Engineer: The target is eukaryotic large ribosomal subunit protein uL11: MLLKHNGDLTVDTIIKIARIMRPRSMAKKLEGTVKEILGTAQSVGCTIDGQHPHDIIESIANGEIEIPAQ

The starting design is a 93-residue minibinder: PSSNANIRKSIKILLKYLKEALKRILEILEKSEKKGSKIDKDELFNYYKIYRRLFRILKALGKDSDEEGEEELEILVKKNAKIQKKIKKIKKQ

Modelled complex:
Amino acid sequence: MLLKHNGDLTVDTIIKIARIMRPRSMAKKLEGTVKEILGTAQSVGCTIDGQHPHDIIESIANGEIEIPAQ
Amino acid sequence: PSSNANIRKSIKILLKYLKEALKRILEILEKSEKKGSKIDKDELFNYYKIYRRLFRILKALGKDSDEEGEEELEILVKKNAKIQKKIKKIKKQ
Repeated sequence: MLLKHNGDLTVDTIIKIARIMRPRSMAKKLEGTVKEILGTAQSVGCTIDGQHPHDIIESIANGEIEIPAQ
Repeated sequence: PSSNANIRKSIKILLKYLKEALKRILEILEKSEKKGSKIDKDELFNYYKIYRRLFRILKALGKDSDEEGEEELEILVKKNAKIQKKIKKIKKQ
């Protein structure tokens, strides 16, 4: 379900959200929390830097996008 | 300072998605209160799952929102307990 351009976030924003959410996340690493938030974005049809969250998740897995340890 | 502006913008975007999920949940719950009505429980639980995830994010981000965003979140916190009770009741049916 894609809504509009208003549903576009940045990777940097996703990382910042992930840092705030870390105490409530069961993930061991920040990257895991980032992927949880990207999964939520995918469910609502929100894009990340104009890309589908699935493409961002793959880029993280391939090492094309690095997520800070903290 | 510019990172705070990005977060406030993101809060507004996420609030829009949350309100849409909530609207759908409330429509389904209102239908369920009519006897003889059949509701799509899978659809309800799917929207509730999305709602819960967005609500957790937004509650955690609430301190970084503007005054309007904080007011909207306070209203949603009050509604959340009632929605939770209704969902639990339907799960037990």

How does it sit?

Analyst: Every structure and binding effect here is computed from modelled interfaces, not measured. On the binder's first helix, I7 rests against target K16, I13 against target L9, and Y17 against target L3, G7, V44 and C46. On its second helix, I50 meets target S43, R53 and L54 meet target T40, R56 and I57 meet target M21, and L61 covers target I17 and I20. Binder R56 also hydrogen-bonds to the backbone of target R24.

Engineer: What does the binder mutation S3D do in the first round?

Analyst: Computed binding goes up, making this the running best. Binder S3, on the first helix, has no lasting contact, whereas aspartate forms a salt bridge with target K16. That charge pairing plausibly explains the gain. Binder Y17 also acquires a hydrogen bond to the backbone of target H5.

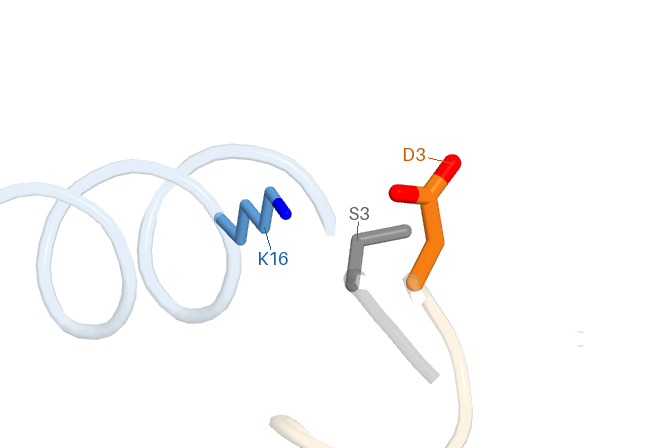
S3D beside target K16, with the old side chain gray, the new one orange and target residues blue. Dashes in these pictures mark polar contacts in a single prediction; the text follows the consensus of the predictions, so the two can differ.

Engineer: What about E20D/I57E on top of that?

Analyst: It is predicted to be severely damaging, so we keep S3D alone. In the running best, binder E20 lies against target L3 and K4, hydrogen-bonding to the latter's backbone, while binder I57 contacts target M21 and I37. The variant cannot be placed reliably. A charge against those nonpolar residues could be costly, but either mutation might be responsible.

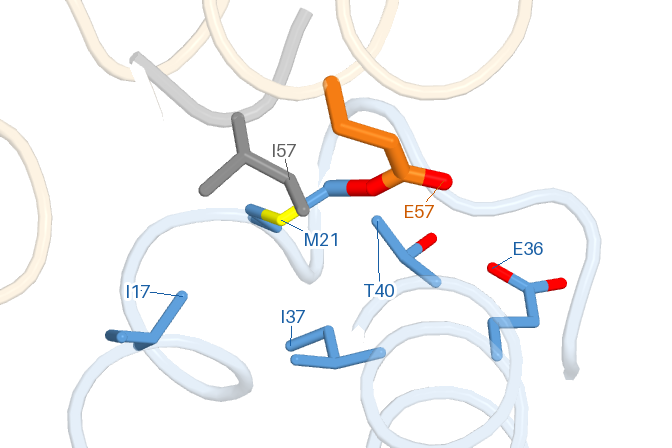
I57E with target I17, M21, E36, I37 and T40.

Engineer: And L14K/I57M?

Analyst: The model finds it far less likely to bind, and it is dropped. Binder L14 only grazes target L9 and I17. Lysine may bring charge into a greasy area, or flexible methionine may fit position 57 poorly. Without a dependable structure, both remain guesses.

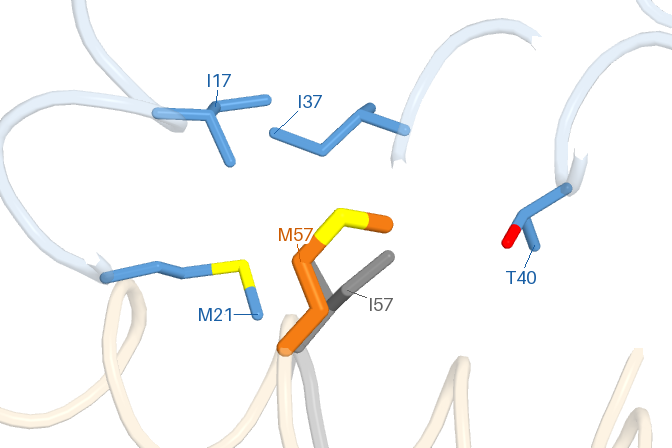
I57M laid onto the earlier design's pose, with target I17, M21, I37 and T40.

Engineer: How does E20W/I57L fare?

Analyst: Computed binding falls steeply, and the running best stands. No convincing arrangement emerges. Tryptophan replaces the binder's hydrogen-bonding carboxylate with a bulky ring, while leucine branches differently from isoleucine beside target M21. Their effects cannot be separated.

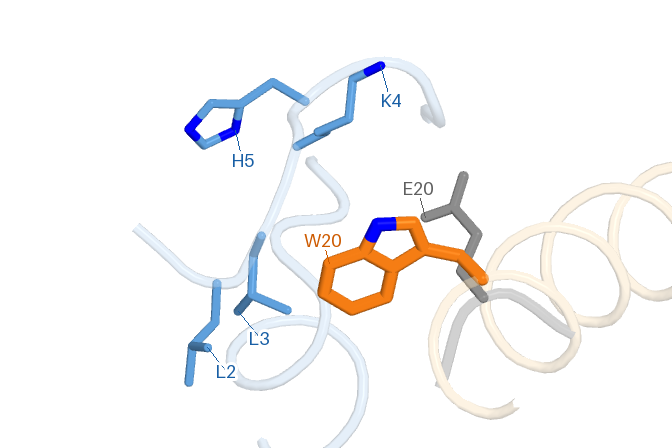
E20W with target L2, L3, K4 and H5.

Engineer: What happens with I7T?

Analyst: It is predicted to be strongly deleterious and is discarded. Binder I7 leans on target K16, whose side chain is hydrocarbon up to its charged tip. Smaller, polar threonine probably covers that stretch poorly, though the variant's placement is too uncertain to tell.

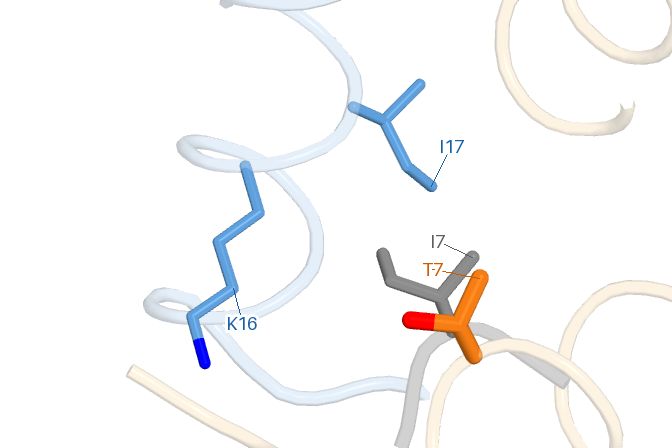
I7T laid onto the earlier design's pose, with target K16 and I17.

Engineer: And E20M/L54R?

Analyst: This pair is predicted to bind much more weakly, so it is left behind, again without a trustworthy complex. Methionine gives up the carboxylate of binder E20, and arginine puts a long, charged chain where binder L54 meets target T40. Either could disrupt the fit.

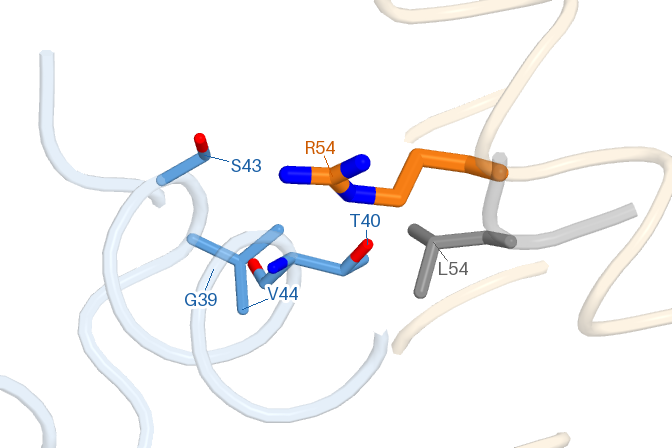
L54R laid onto the earlier design's pose, with target G39, T40, S43 and V44.

Engineer: What comes of N6Q/G62V?

Analyst: It is predicted to be advantageous, and both mutations join the running best. Binder N6 only brushes target T13, while the longer glutamine hydrogen-bonds to target K16. Binder position 62 stays off the target, though valine might stiffen the second helix. Binder I7 gains contact with target I20, and binder K63 approaches the similarly charged target R24. Neither mutation can take sole credit.

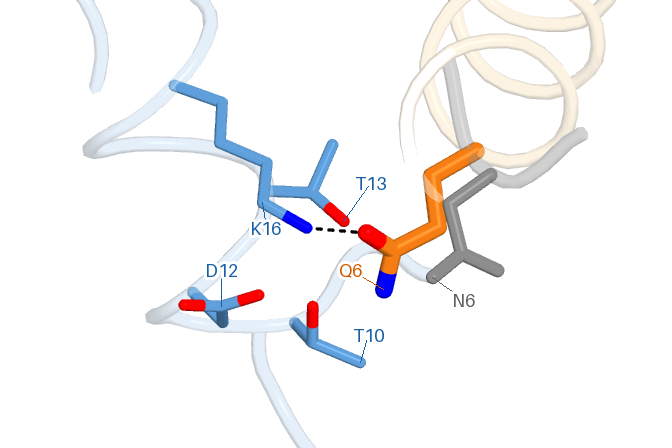
N6Q with target T10, D12, T13 and K16.

Engineer: What about S10A/I75K?

Analyst: Tighter binding is predicted, so both are carried forward. Binder position 10 skims target L9, T13 and I17 before and after, and position 75, on the third helix, stays clear. The contacts don't explain the gain. Alanine's preference for helices might help, as might an exposed lysine.

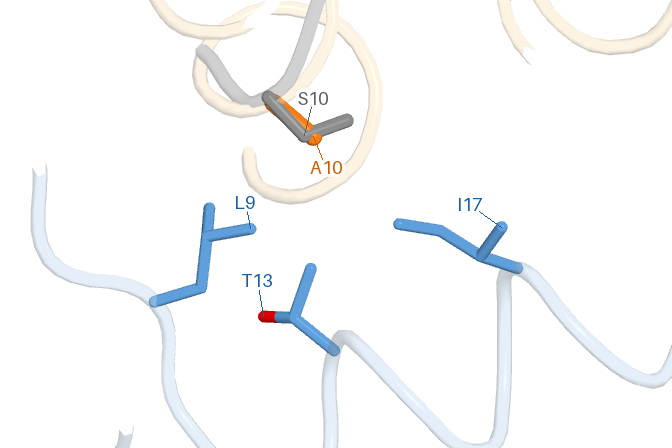
S10A with target L9, T13 and I17.

Engineer: And I13A?

Analyst: Computed binding drops sharply, so isoleucine stays. Binder I13 presses against target L9, but alanine apparently cannot reach it. Binder Q6 also loses a hydrogen bond to target D12, and binder Y17 its packing against target G7. Binder D64 gains contact with target I20, evidently too little to compensate.

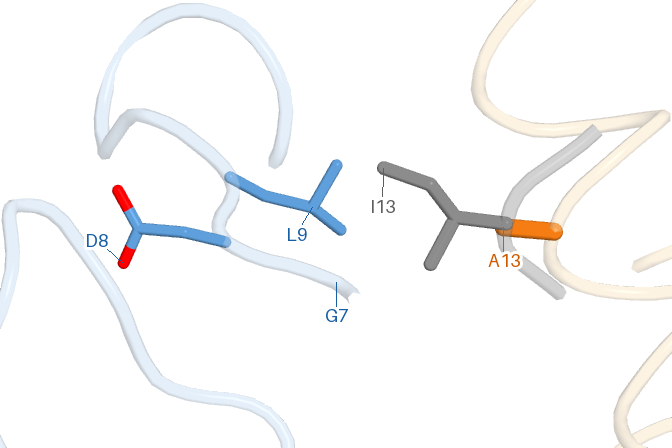
I13A with target G7, D8 and L9.

Engineer: How does I50S/A60D do?

Analyst: It is much less likely to bind, by the model, and is set aside. Binder position 50 trades packing against target S43 for a hydrogen bond to it. Binder A60 sits against target R24, but aspartate merely skirts target I20 and M21, forming no salt bridge. Binder D3 loses packing with target K16, as does binder Y17 with target L3 and G7. The new bond seems a poor exchange for the lost packing.

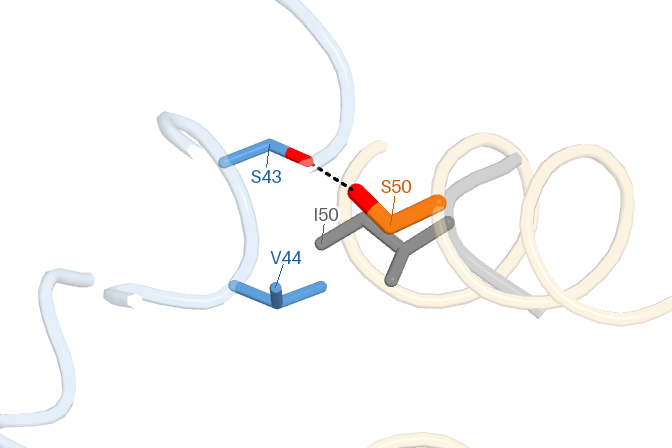
I50S with target S43 and V44.

Engineer: What about K16L, at the binder's own position 16?

Analyst: It is predicted to be neutral, leaving the running best unchanged. Lysine and leucine both lie against target H5, which suggests the charge matters little there.

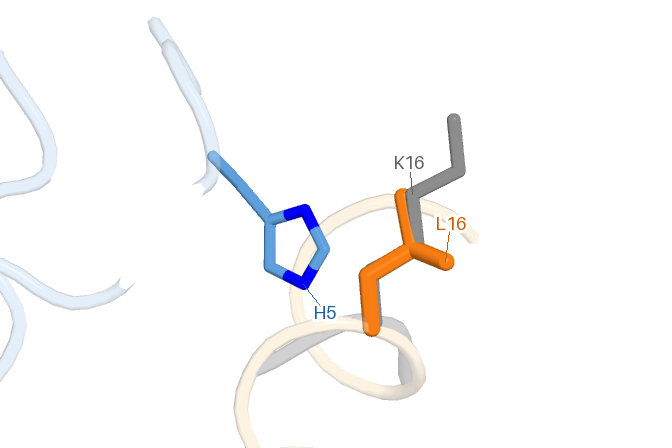
Binder K16L with target H5.

Engineer: And K49R/D64A?

Analyst: Computed binding holds about level, and neither is adopted. Binder position 49 makes no persistent contact either way. Alanine at 64 settles against target I20, which aspartate only grazes, but binder I57 loses contact with target T40. These shifts may offset each other.

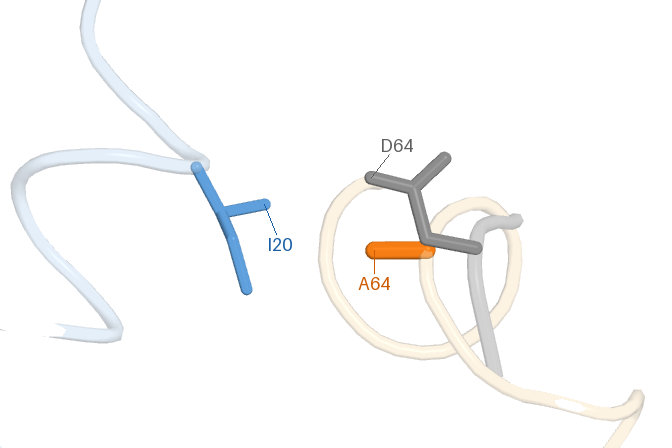
D64A with target I20.

Engineer: What does E20D/Y47F give?

Analyst: It is predicted to be tolerated, with no gain to carry forward. In this running best, binder E20 contacts target L3 and H5 and hydrogen-bonds to the histidine. Aspartate keeps the H5 interactions, while phenylalanine at binder 47 meets target L3 as tyrosine does. This points toward I57E as the trouble in round two, although the surrounding design has changed.

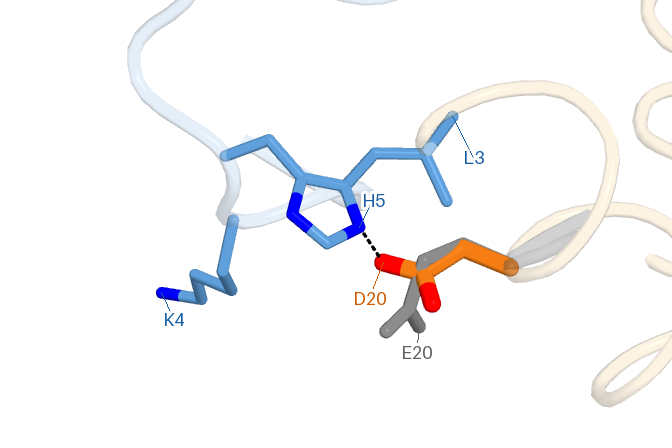
E20D with target L3, K4 and H5.

Engineer: And K16G/R56G?

Analyst: The pair is about as likely to bind, by the model, so the running best remains. Binder G16 scarcely reaches target H5. Binder G56 loses the arginine's hydrogen bond to the backbone of target R24 and just brushes target M21. A new bond from binder I13's backbone to target H5 may compensate.

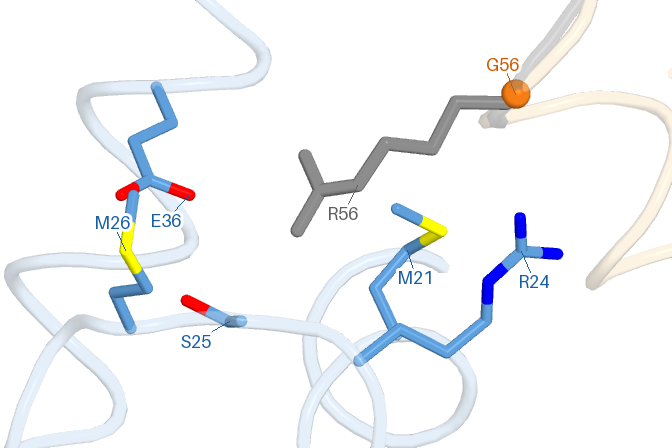
R56G with target M21, R24, S25, M26 and E36.

Engineer: What happens with Y48A?

Analyst: Weaker binding is predicted, so tyrosine is retained. Neither residue at binder 48 holds a contact with the target, and binder D64 even gains one with target I20. The interface doesn't explain the loss, so perhaps the ring supports the binder's own fold.

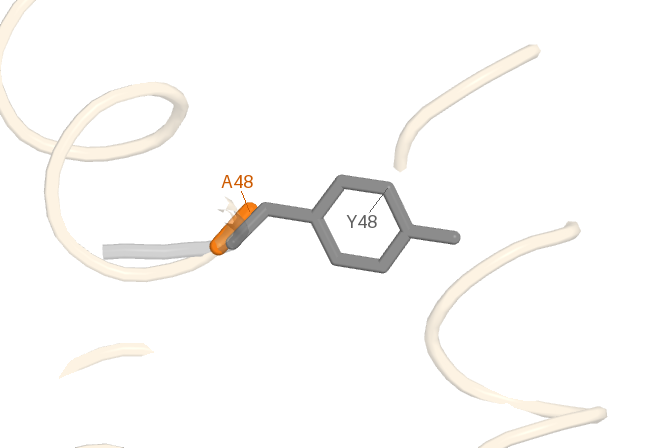
Y48A, with no target residue close enough to be drawn.

Engineer: And I13V?

Analyst: Computed binding is essentially unchanged, and the running best stays. Valine at binder 13 still reaches target L9, and binder D64 gains contact with target I20. Taken with I13A, this suggests the position needs enough nonpolar bulk to meet that leucine.

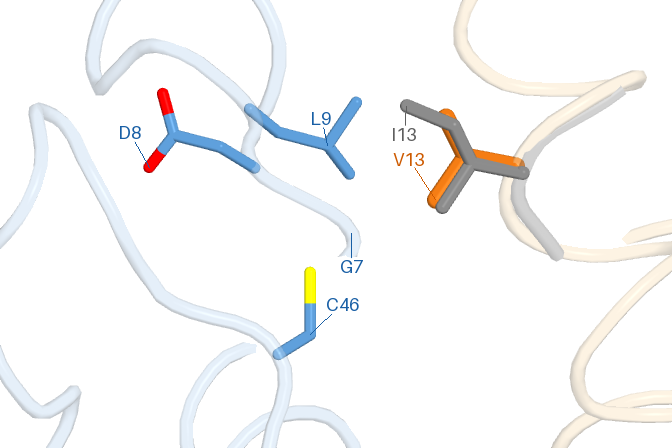
I13V with target G7, D8, L9 and C46.

Engineer: Which design comes out best overall?

Analyst: The one from round eight, carrying S3D/N6Q/S10A/G62V/I75K. It has a confidently modelled interface and is predicted to bind far more tightly than the start.

Its sequence is: PSDNAQIRKAIKILLKYLKEALKRILEILEKSEKKGSKIDKDELFNYYKIYRRLFRILKALVKDSDEEGEEELEKLVKKNAKIQKKIKKIKKQ

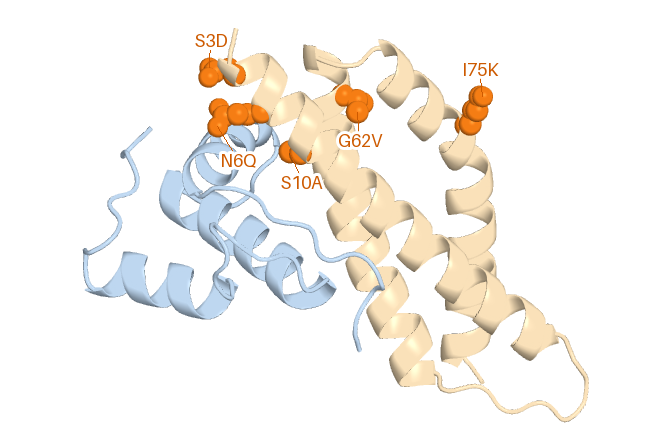
The final complex, with the target pale blue, the binder pale orange and side chains that differ from the start as orange spheres.

Engineer: So what does this target want from a binder?

Analyst: The predictions favor nonpolar packing edged with polar partners. Around target K16, they favor an acid at binder 3 and isoleucine at 7, with glutamine at 6 hydrogen-bonding to target D12, T13 and K16. Target L9 suits isoleucine or valine at binder 13. Binder Y17 spans target L3, V44 and C46 and bonds to the backbone of target H5 and G7, while either acid at binder 20 can engage target H5.

On the binder's second helix, the favored design keeps I50, L54, I57, A60 and L61 against a target surface that includes I17, I20, M21, R24, T40, S43 and V44. That evidence is less direct, since L61 is never varied and the others change only in pairs. Binder positions 16, 49, 56 and 64 look forgiving.

The predictions argue against threonine at binder 7, alanine at 13 or 48 and, more tentatively, polar or charged replacements along that nonpolar face.